Engineer: A phenylalanine on one of the target's helices, beside an open strand edge, marks this site on the hydrogenase maturation factor HypA. The binder is a 79-residue miniprotein.

Target: MHELGILMEIVKTVEKFAVENQVDKIETLVLQIGEISSVIPEYMKKVYPAAVEDTMLENAELEIEILPANGLCLDCGKEFHATVCGGICPDCGSRNMKLVSGRDFFIKEIVCT

Starting binder: QPLRGRRQRFLFLFPLRPKEDDDDEDEVVPVGYYNLAYFYEDEQGRERVRAARVFVPPGASLEEAERIIFRAFRELQAQ

Folding the sequences together gives this model.
């Protein structure tokens, strides 16, 4: 993934939103990044100032929330934190599971005044 | 410094599309319902919320999904 390119697309999306919703000043952009996604939060933070220079987001803070990689046990139905549990259901010991979160990332919210 | 306007938050969980070299991936956007919430301050300074659930149909392009979601927020603001 190219974090700068992703951030430039985020800026385009947010500016479209601001026009449609008559937003003047954006204070904070909140992203959710899956813990096993290909997007690296530290790189996002490093390139953010360059991506938002001369845009509506230039003075907006970036907040990043990490989403856990949760799994669902296909044998007993327990939802558990897959990375902490090593892919093993803590209730029944099964390795028969699927991931239900943690691969993707999102624009979660925009804080304005 | 005191804030001049009233604080607003738009919660929408808009998916971000990964970029790949041979990303001939078309307009694939997660089909389904999106839960939108608009938070604002009333005249007494209390936080209030208006919510909507919108549907993004199969085959919607990214641009179509943006129109559906962003217009829904405009409607929530107008209530």

How do they fit together?

Analyst: The complexes are models, and every binding outcome is a prediction drawn from them, not a measurement. The binder's first strand and the following loop form backbone hydrogen bonds along the target's Phe105 to Cys112. Its second helix lies against the target's helix from Thr13 to Asn21. That phenylalanine, Phe17, touches the binder's Phe10, Phe70 and Phe73.

Engineer: What does Q77M do in the binder's second helix?

Analyst: Predicted affinity decreases. Gln77 hydrogen-bonds to both the backbone and side chain of the target's Asn21. Methionine has no amide to do that, which may be why the variant finds no reliable placement.

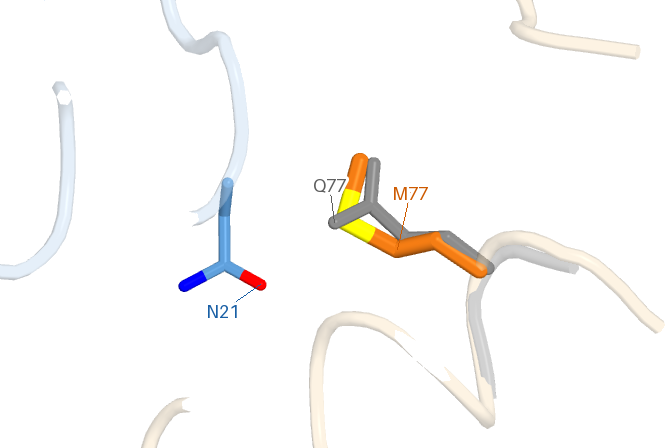
Q77M beside Asn21, with the old side chain gray, the new one orange and target residues blue. These views use one predicted model apiece and draw its polar contacts as dashes; some don't hold up in repeat predictions, and the text doesn't count them.

Engineer: And F70T, in the same helix?

Analyst: It is expected to hurt. Phe70 lies across the target's Thr13, Lys16, Phe17 and Glu20, with a backbone-mediated hydrogen bond to Asn21. Threonine is probably too small to cover that surface, and the pose becomes uncertain.

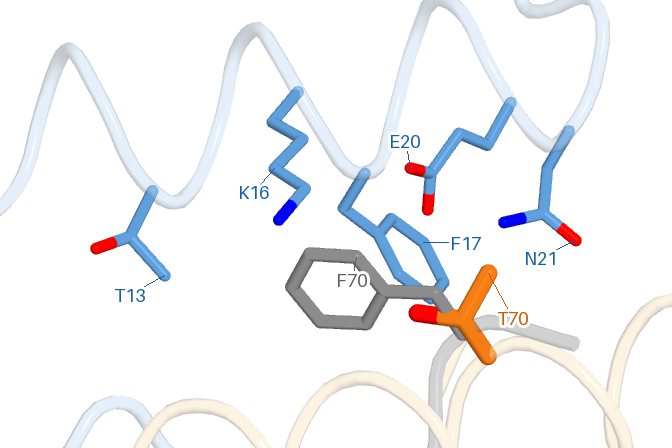
F70T with target Thr13, Lys16, Phe17, Glu20 and Asn21.

Engineer: What about F12M, just after the first strand?

Analyst: Predicted affinity increases greatly. Met12 keeps the phenylalanine's packing against the target's Ile107 and Ile110 and its backbone bond to Lys108, and also reaches Phe17. A flexible chain seems to fit between the target's helix and strand better than a rigid ring. This variant becomes the current lead.

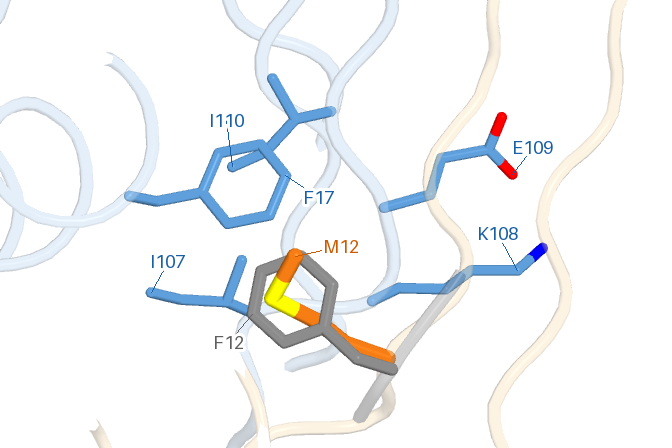
F12M among target Phe17, Ile107, Lys108, Glu109 and Ile110.

Engineer: How do F10Q and F73D fare together?

Analyst: Computed binding goes down sharply, with no dependable pose. Both rings rest on the target's Phe17, and Phe10 also touches Val23 and Cys112. Polar replacements plausibly strip this greasy patch of its partners, though their effects can't be separated.

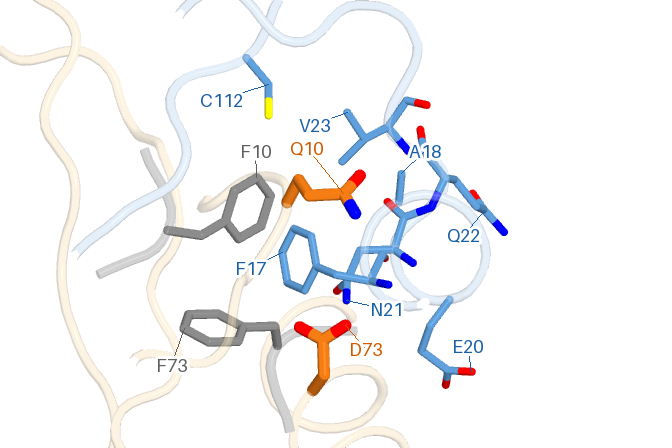
F10Q and F73D overlaid on the earlier pose, near target Phe17, Val23 and Cys112.

Engineer: And V28K in a loop, with Y38L in the second strand?

Analyst: The pair is expected to help, and both are carried forward. Neither position touches the target steadily, before or after, so the effect looks indirect. Elsewhere, the binder's Arg4 gains a salt bridge to the target's Asp24, and Arg7 gains one to Glu27 plus contact with Thr113. Phe10 loses touch with Val23.

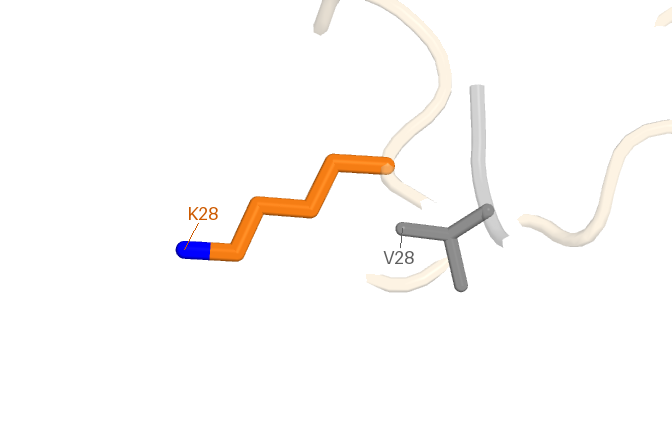
V28K, with no target residue close enough to draw.

Engineer: What happens with R7V, Q8V, F10I and R71K?

Analyst: Predicted affinity is far lower, and the placement is unreliable. Valine cannot make Arg7's salt bridge to the target's Glu27, and isoleucine offers less surface than Phe10 to Phe17 and Cys112. Either could matter. Gln8 bonds to Cys112 through its backbone, while Arg71 only grazes Glu20.

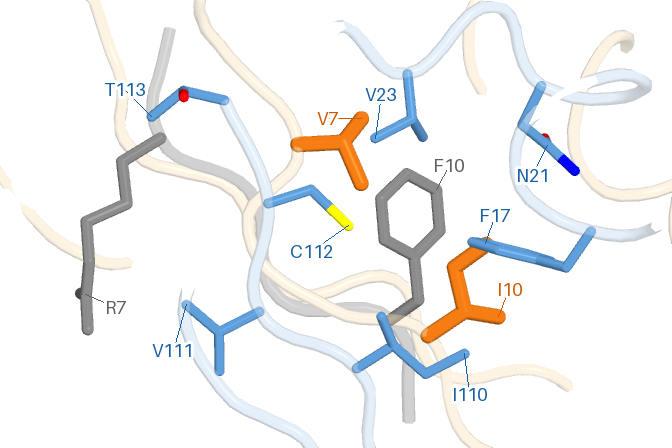
F10I and R7V overlaid on the earlier pose, near target Phe17, Val111, Cys112 and Thr113.

Engineer: What about F14L, in the loop after the first strand?

Analyst: It is predicted to be tolerated, with about no change, and isn't kept. Leu14 retains the backbone bond and packing with the target's Ile107 but loses Thr13. New contacts elsewhere, from the binder's Phe10 to Val23, Pro18 to His2 and Arg74 to Asn21, may compensate.

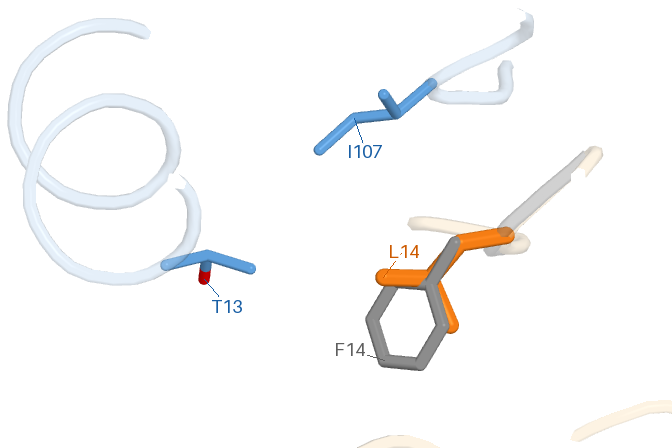
F14L beside target Thr13 and Ile107.

Engineer: Suppose F14L comes with R6L and Q8M?

Analyst: That combination is predicted to be severely damaging. The pose shifts: Leu14 now only brushes the target's Ile107, and Phe70 loses Thr13, Glu20 and its bond to Asn21. Met8 keeps the backbone bond to Cys112, and position 6 stays peripheral. Since F14L alone is neutral, the other substitutions or their combination with it seem responsible.

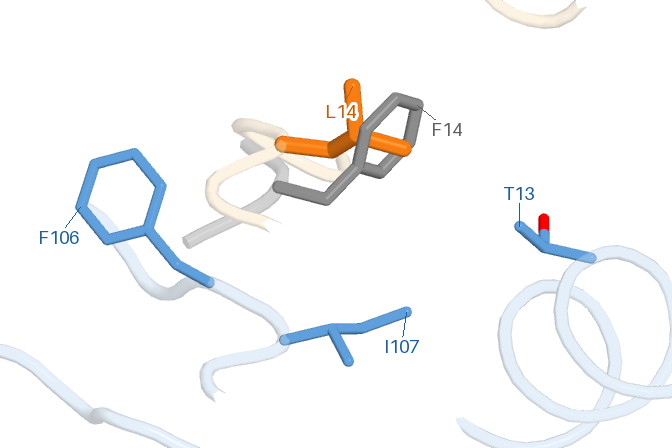
F14L with target Thr13, Phe106 and Ile107.

Engineer: And Q1T, R6T and Q8I, near the binder's N-terminus?

Analyst: Computed binding goes down a long way, and no convincing pose emerges. Gln1 only skims the target's Asn21 and Gln22, Arg6 skims Cys112 and Thr113, and Gln8 bonds to Cys112 by its backbone. Those contacts don't explain such a loss.

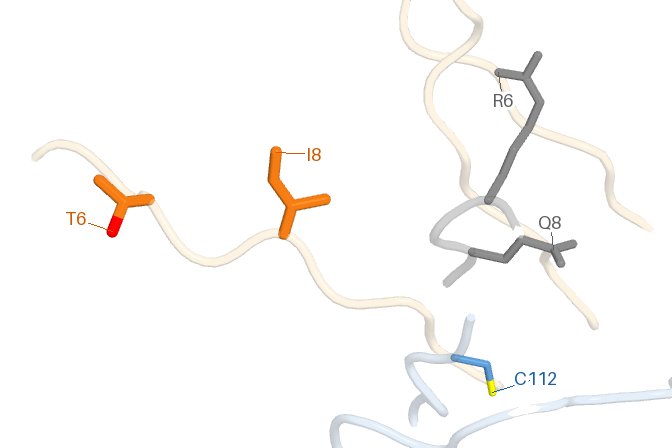
Q8I and R6T overlaid on the earlier pose, near target Cys112.

Engineer: How about L11M in the first strand, with E66D in the second helix?

Analyst: Predicted affinity decreases steeply. The shorter Asp66 keeps the salt bridge to the target's Lys16. Met11, however, hardly meets Lys108, which Leu11 packs against, and the binder's Leu13 loses its backbone bond to that lysine. Looser strand pairing is a possible cause, but neither substitution is isolated.

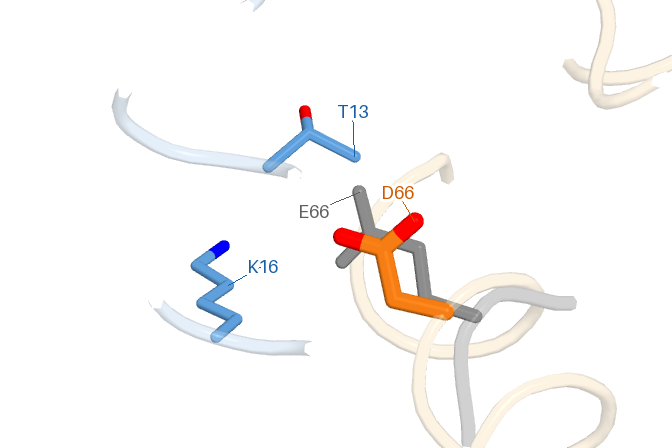
E66D with target Thr13 and Lys16.

Engineer: What do Q8M, F14L, L16I and L62Q do together?

Analyst: Predicted affinity is higher, and all four enter the current lead. Met8, Leu14 and Ile16 preserve the backbone bonds to the target's Cys112, Ile107 and Phe105, respectively. Leu14 gives up Thr13, Ile16 packs against fewer residues, losing Ile10 and Phe106 among them, and position 62 has no steady contact either way. The contacts don't account for the gain.

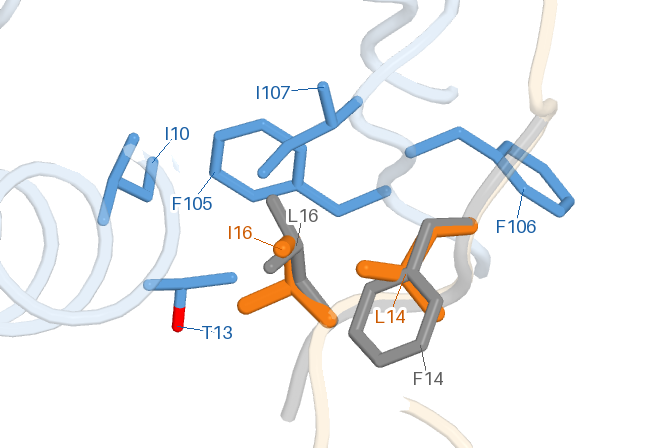
L16I and F14L with target Ile10, Thr13, Phe105, Phe106 and Ile107.

Engineer: What about R6L by itself?

Analyst: It is expected to hurt badly, leaving the pose in doubt. Arg6 scarcely reaches the target's Cys112 and Thr113, so any role it has in this design is probably indirect.

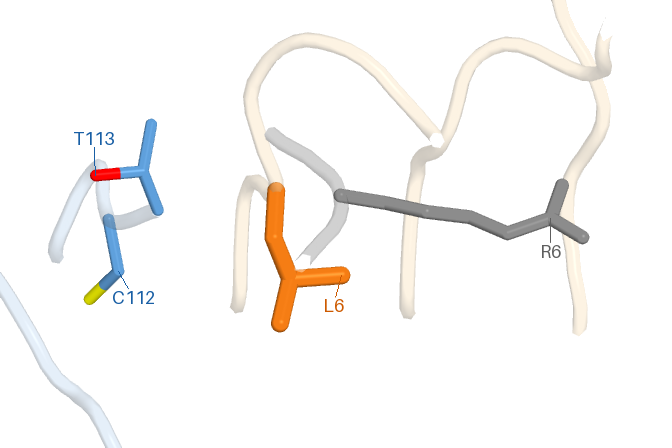
R6L overlaid on the earlier pose, near target Cys112 and Thr113.

Engineer: And R6E, L14M, E66K and R74H?

Analyst: Predicted affinity is much lower, without a settled pose. Glu66 now contacts the target's Thr13 as well as pairing with Lys16, so lysine there would put like charges together. Histidine may not reproduce Arg74's contacts with Glu20 and Asn21. Met14 could alter packing on Ile107, and R6E reverses another charge, so no single cause is established.

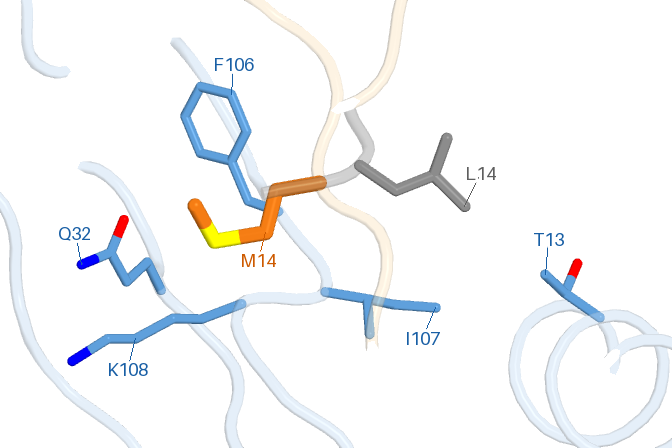
L14M overlaid on the earlier pose, near target Thr13, Gln32, Phe106, Ile107 and Lys108.

Engineer: What does R6W do?

Analyst: Computed binding goes down heavily, and the binder has no trustworthy placement. A bulky aromatic replaces a charged loop residue at the rim, but Arg6's faint contacts don't reveal why that matters.

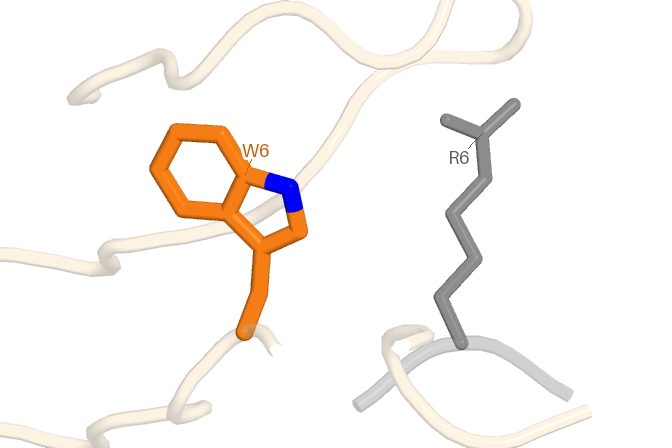
R6W overlaid on the earlier pose, with no target residue close enough to draw.

Engineer: And R6L with V31P in a loop and V49R in the third strand?

Analyst: This variant is predicted to be advantageous and becomes the current lead. Leu6 only grazes the target's Cys112 and Thr113, as arginine does, and positions 31 and 49 make no steady contact with either side chain. Because R6L alone is expected to hurt, one or both companions evidently change its effect, perhaps through the binder's own fold.

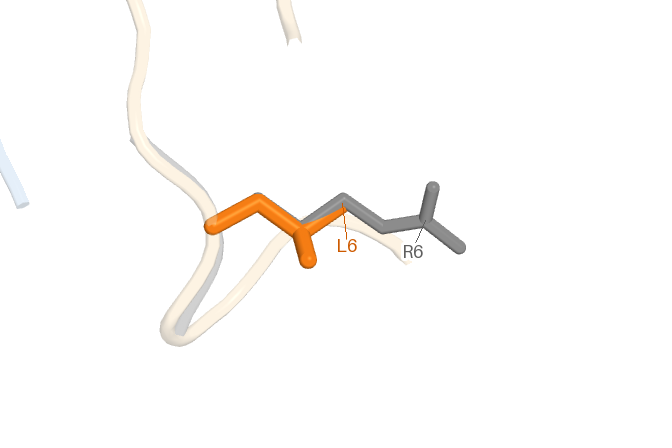
R6L, with no target residue close enough to draw.

Engineer: How do L13I and F70I fare?

Analyst: Predicted affinity decreases. Ile13 keeps both backbone bonds, to the target's Ile107 and Lys108, and adds contact with Phe106. Ile70 retains Lys16, Phe17, Glu20 and Asn21 but no longer reaches Thr13. Reduced coverage would agree with F70T, though L13I may contribute.

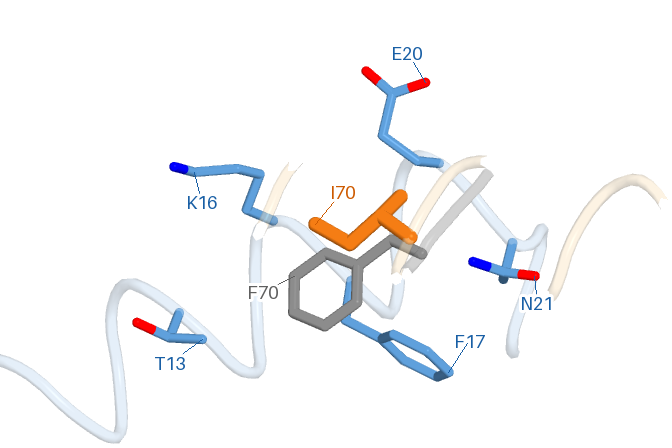
F70I with target Thr13, Lys16, Phe17, Glu20 and Asn21.

Engineer: What about Q77Y?

Analyst: It is predicted to be damaging. Tyr77 loses both hydrogen bonds to the target's Asn21 and merely brushes Gln22, although the binder's Leu11 picks up Glu109. As with methionine, the missing amide is the likely reason.

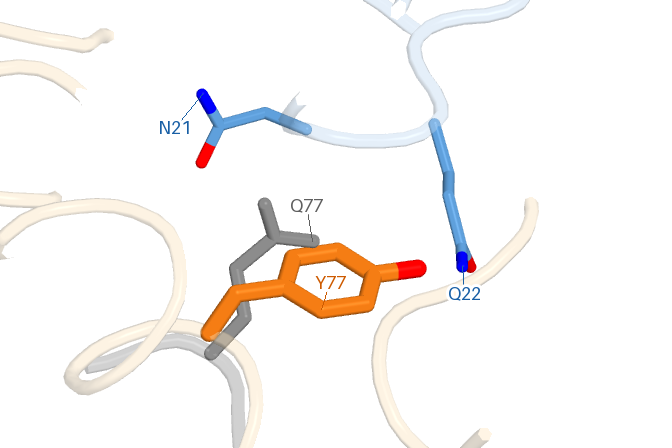
Q77Y beside target Asn21 and Gln22.

Engineer: And E20A, in the binder's long loop?

Analyst: Predicted affinity is essentially unchanged, so the current lead stands. The binder's Glu20 has no steady contact, and alanine only just meets the target's His2.

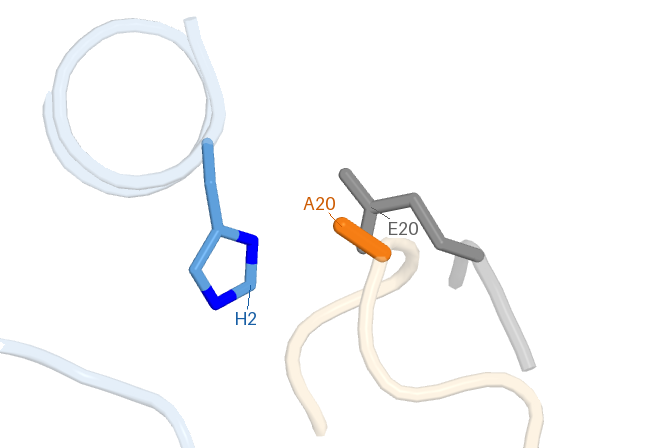
E20A near target His2.

Engineer: Which design comes out best overall?

Analyst: The one carrying R6L, Q8M, F12M, F14L, L16I, V28K, V31P, Y38L, V49R and L62Q. Its predicted affinity is far higher than the start's, and its interface is modelled with confidence.

Final binder: QPLRGLRMRFLMLLPIRPKEDDDDEDEKVPPGYYNLALFYEDEQGRERRRAARVFVPPGASQEEAERIIFRAFRELQAQ

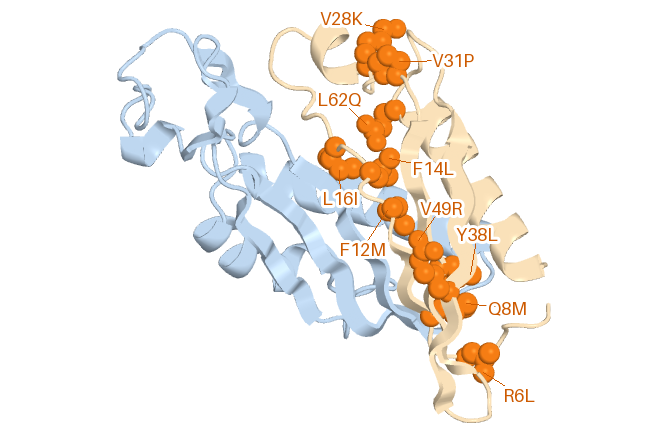
The final complex, with the target pale blue, the binder pale orange and side chains that differ from the start as orange spheres.

Engineer: So what does this target want from a binder?

Analyst: The predictions favor backbone pairing along the target's Phe105 to Cys112, with hydrophobic cover for Phe17, Ile107 and Ile110. On the binder, that means flexible methionine at 12, the clearest single gain, and a broad ring at 70. They also support keeping Phe10, Leu11 and Phe73, though those change only in combinations. Position 14 accepts leucine or phenylalanine.

Around that core, the models favor glutamine at 77 for the target's Asn21. The best design also pairs Glu66 with the target's Lys16, and Arg7, Arg9 and Arg74 with its Glu27, Glu109 and Glu20, respectively.

The predictions argue against small or polar side chains facing Phe17, losing the amide at 77, and probably a positive charge facing Lys16. Position 6 calls for caution despite its faint contacts: leucine is favored there only when V31P and V49R come with it.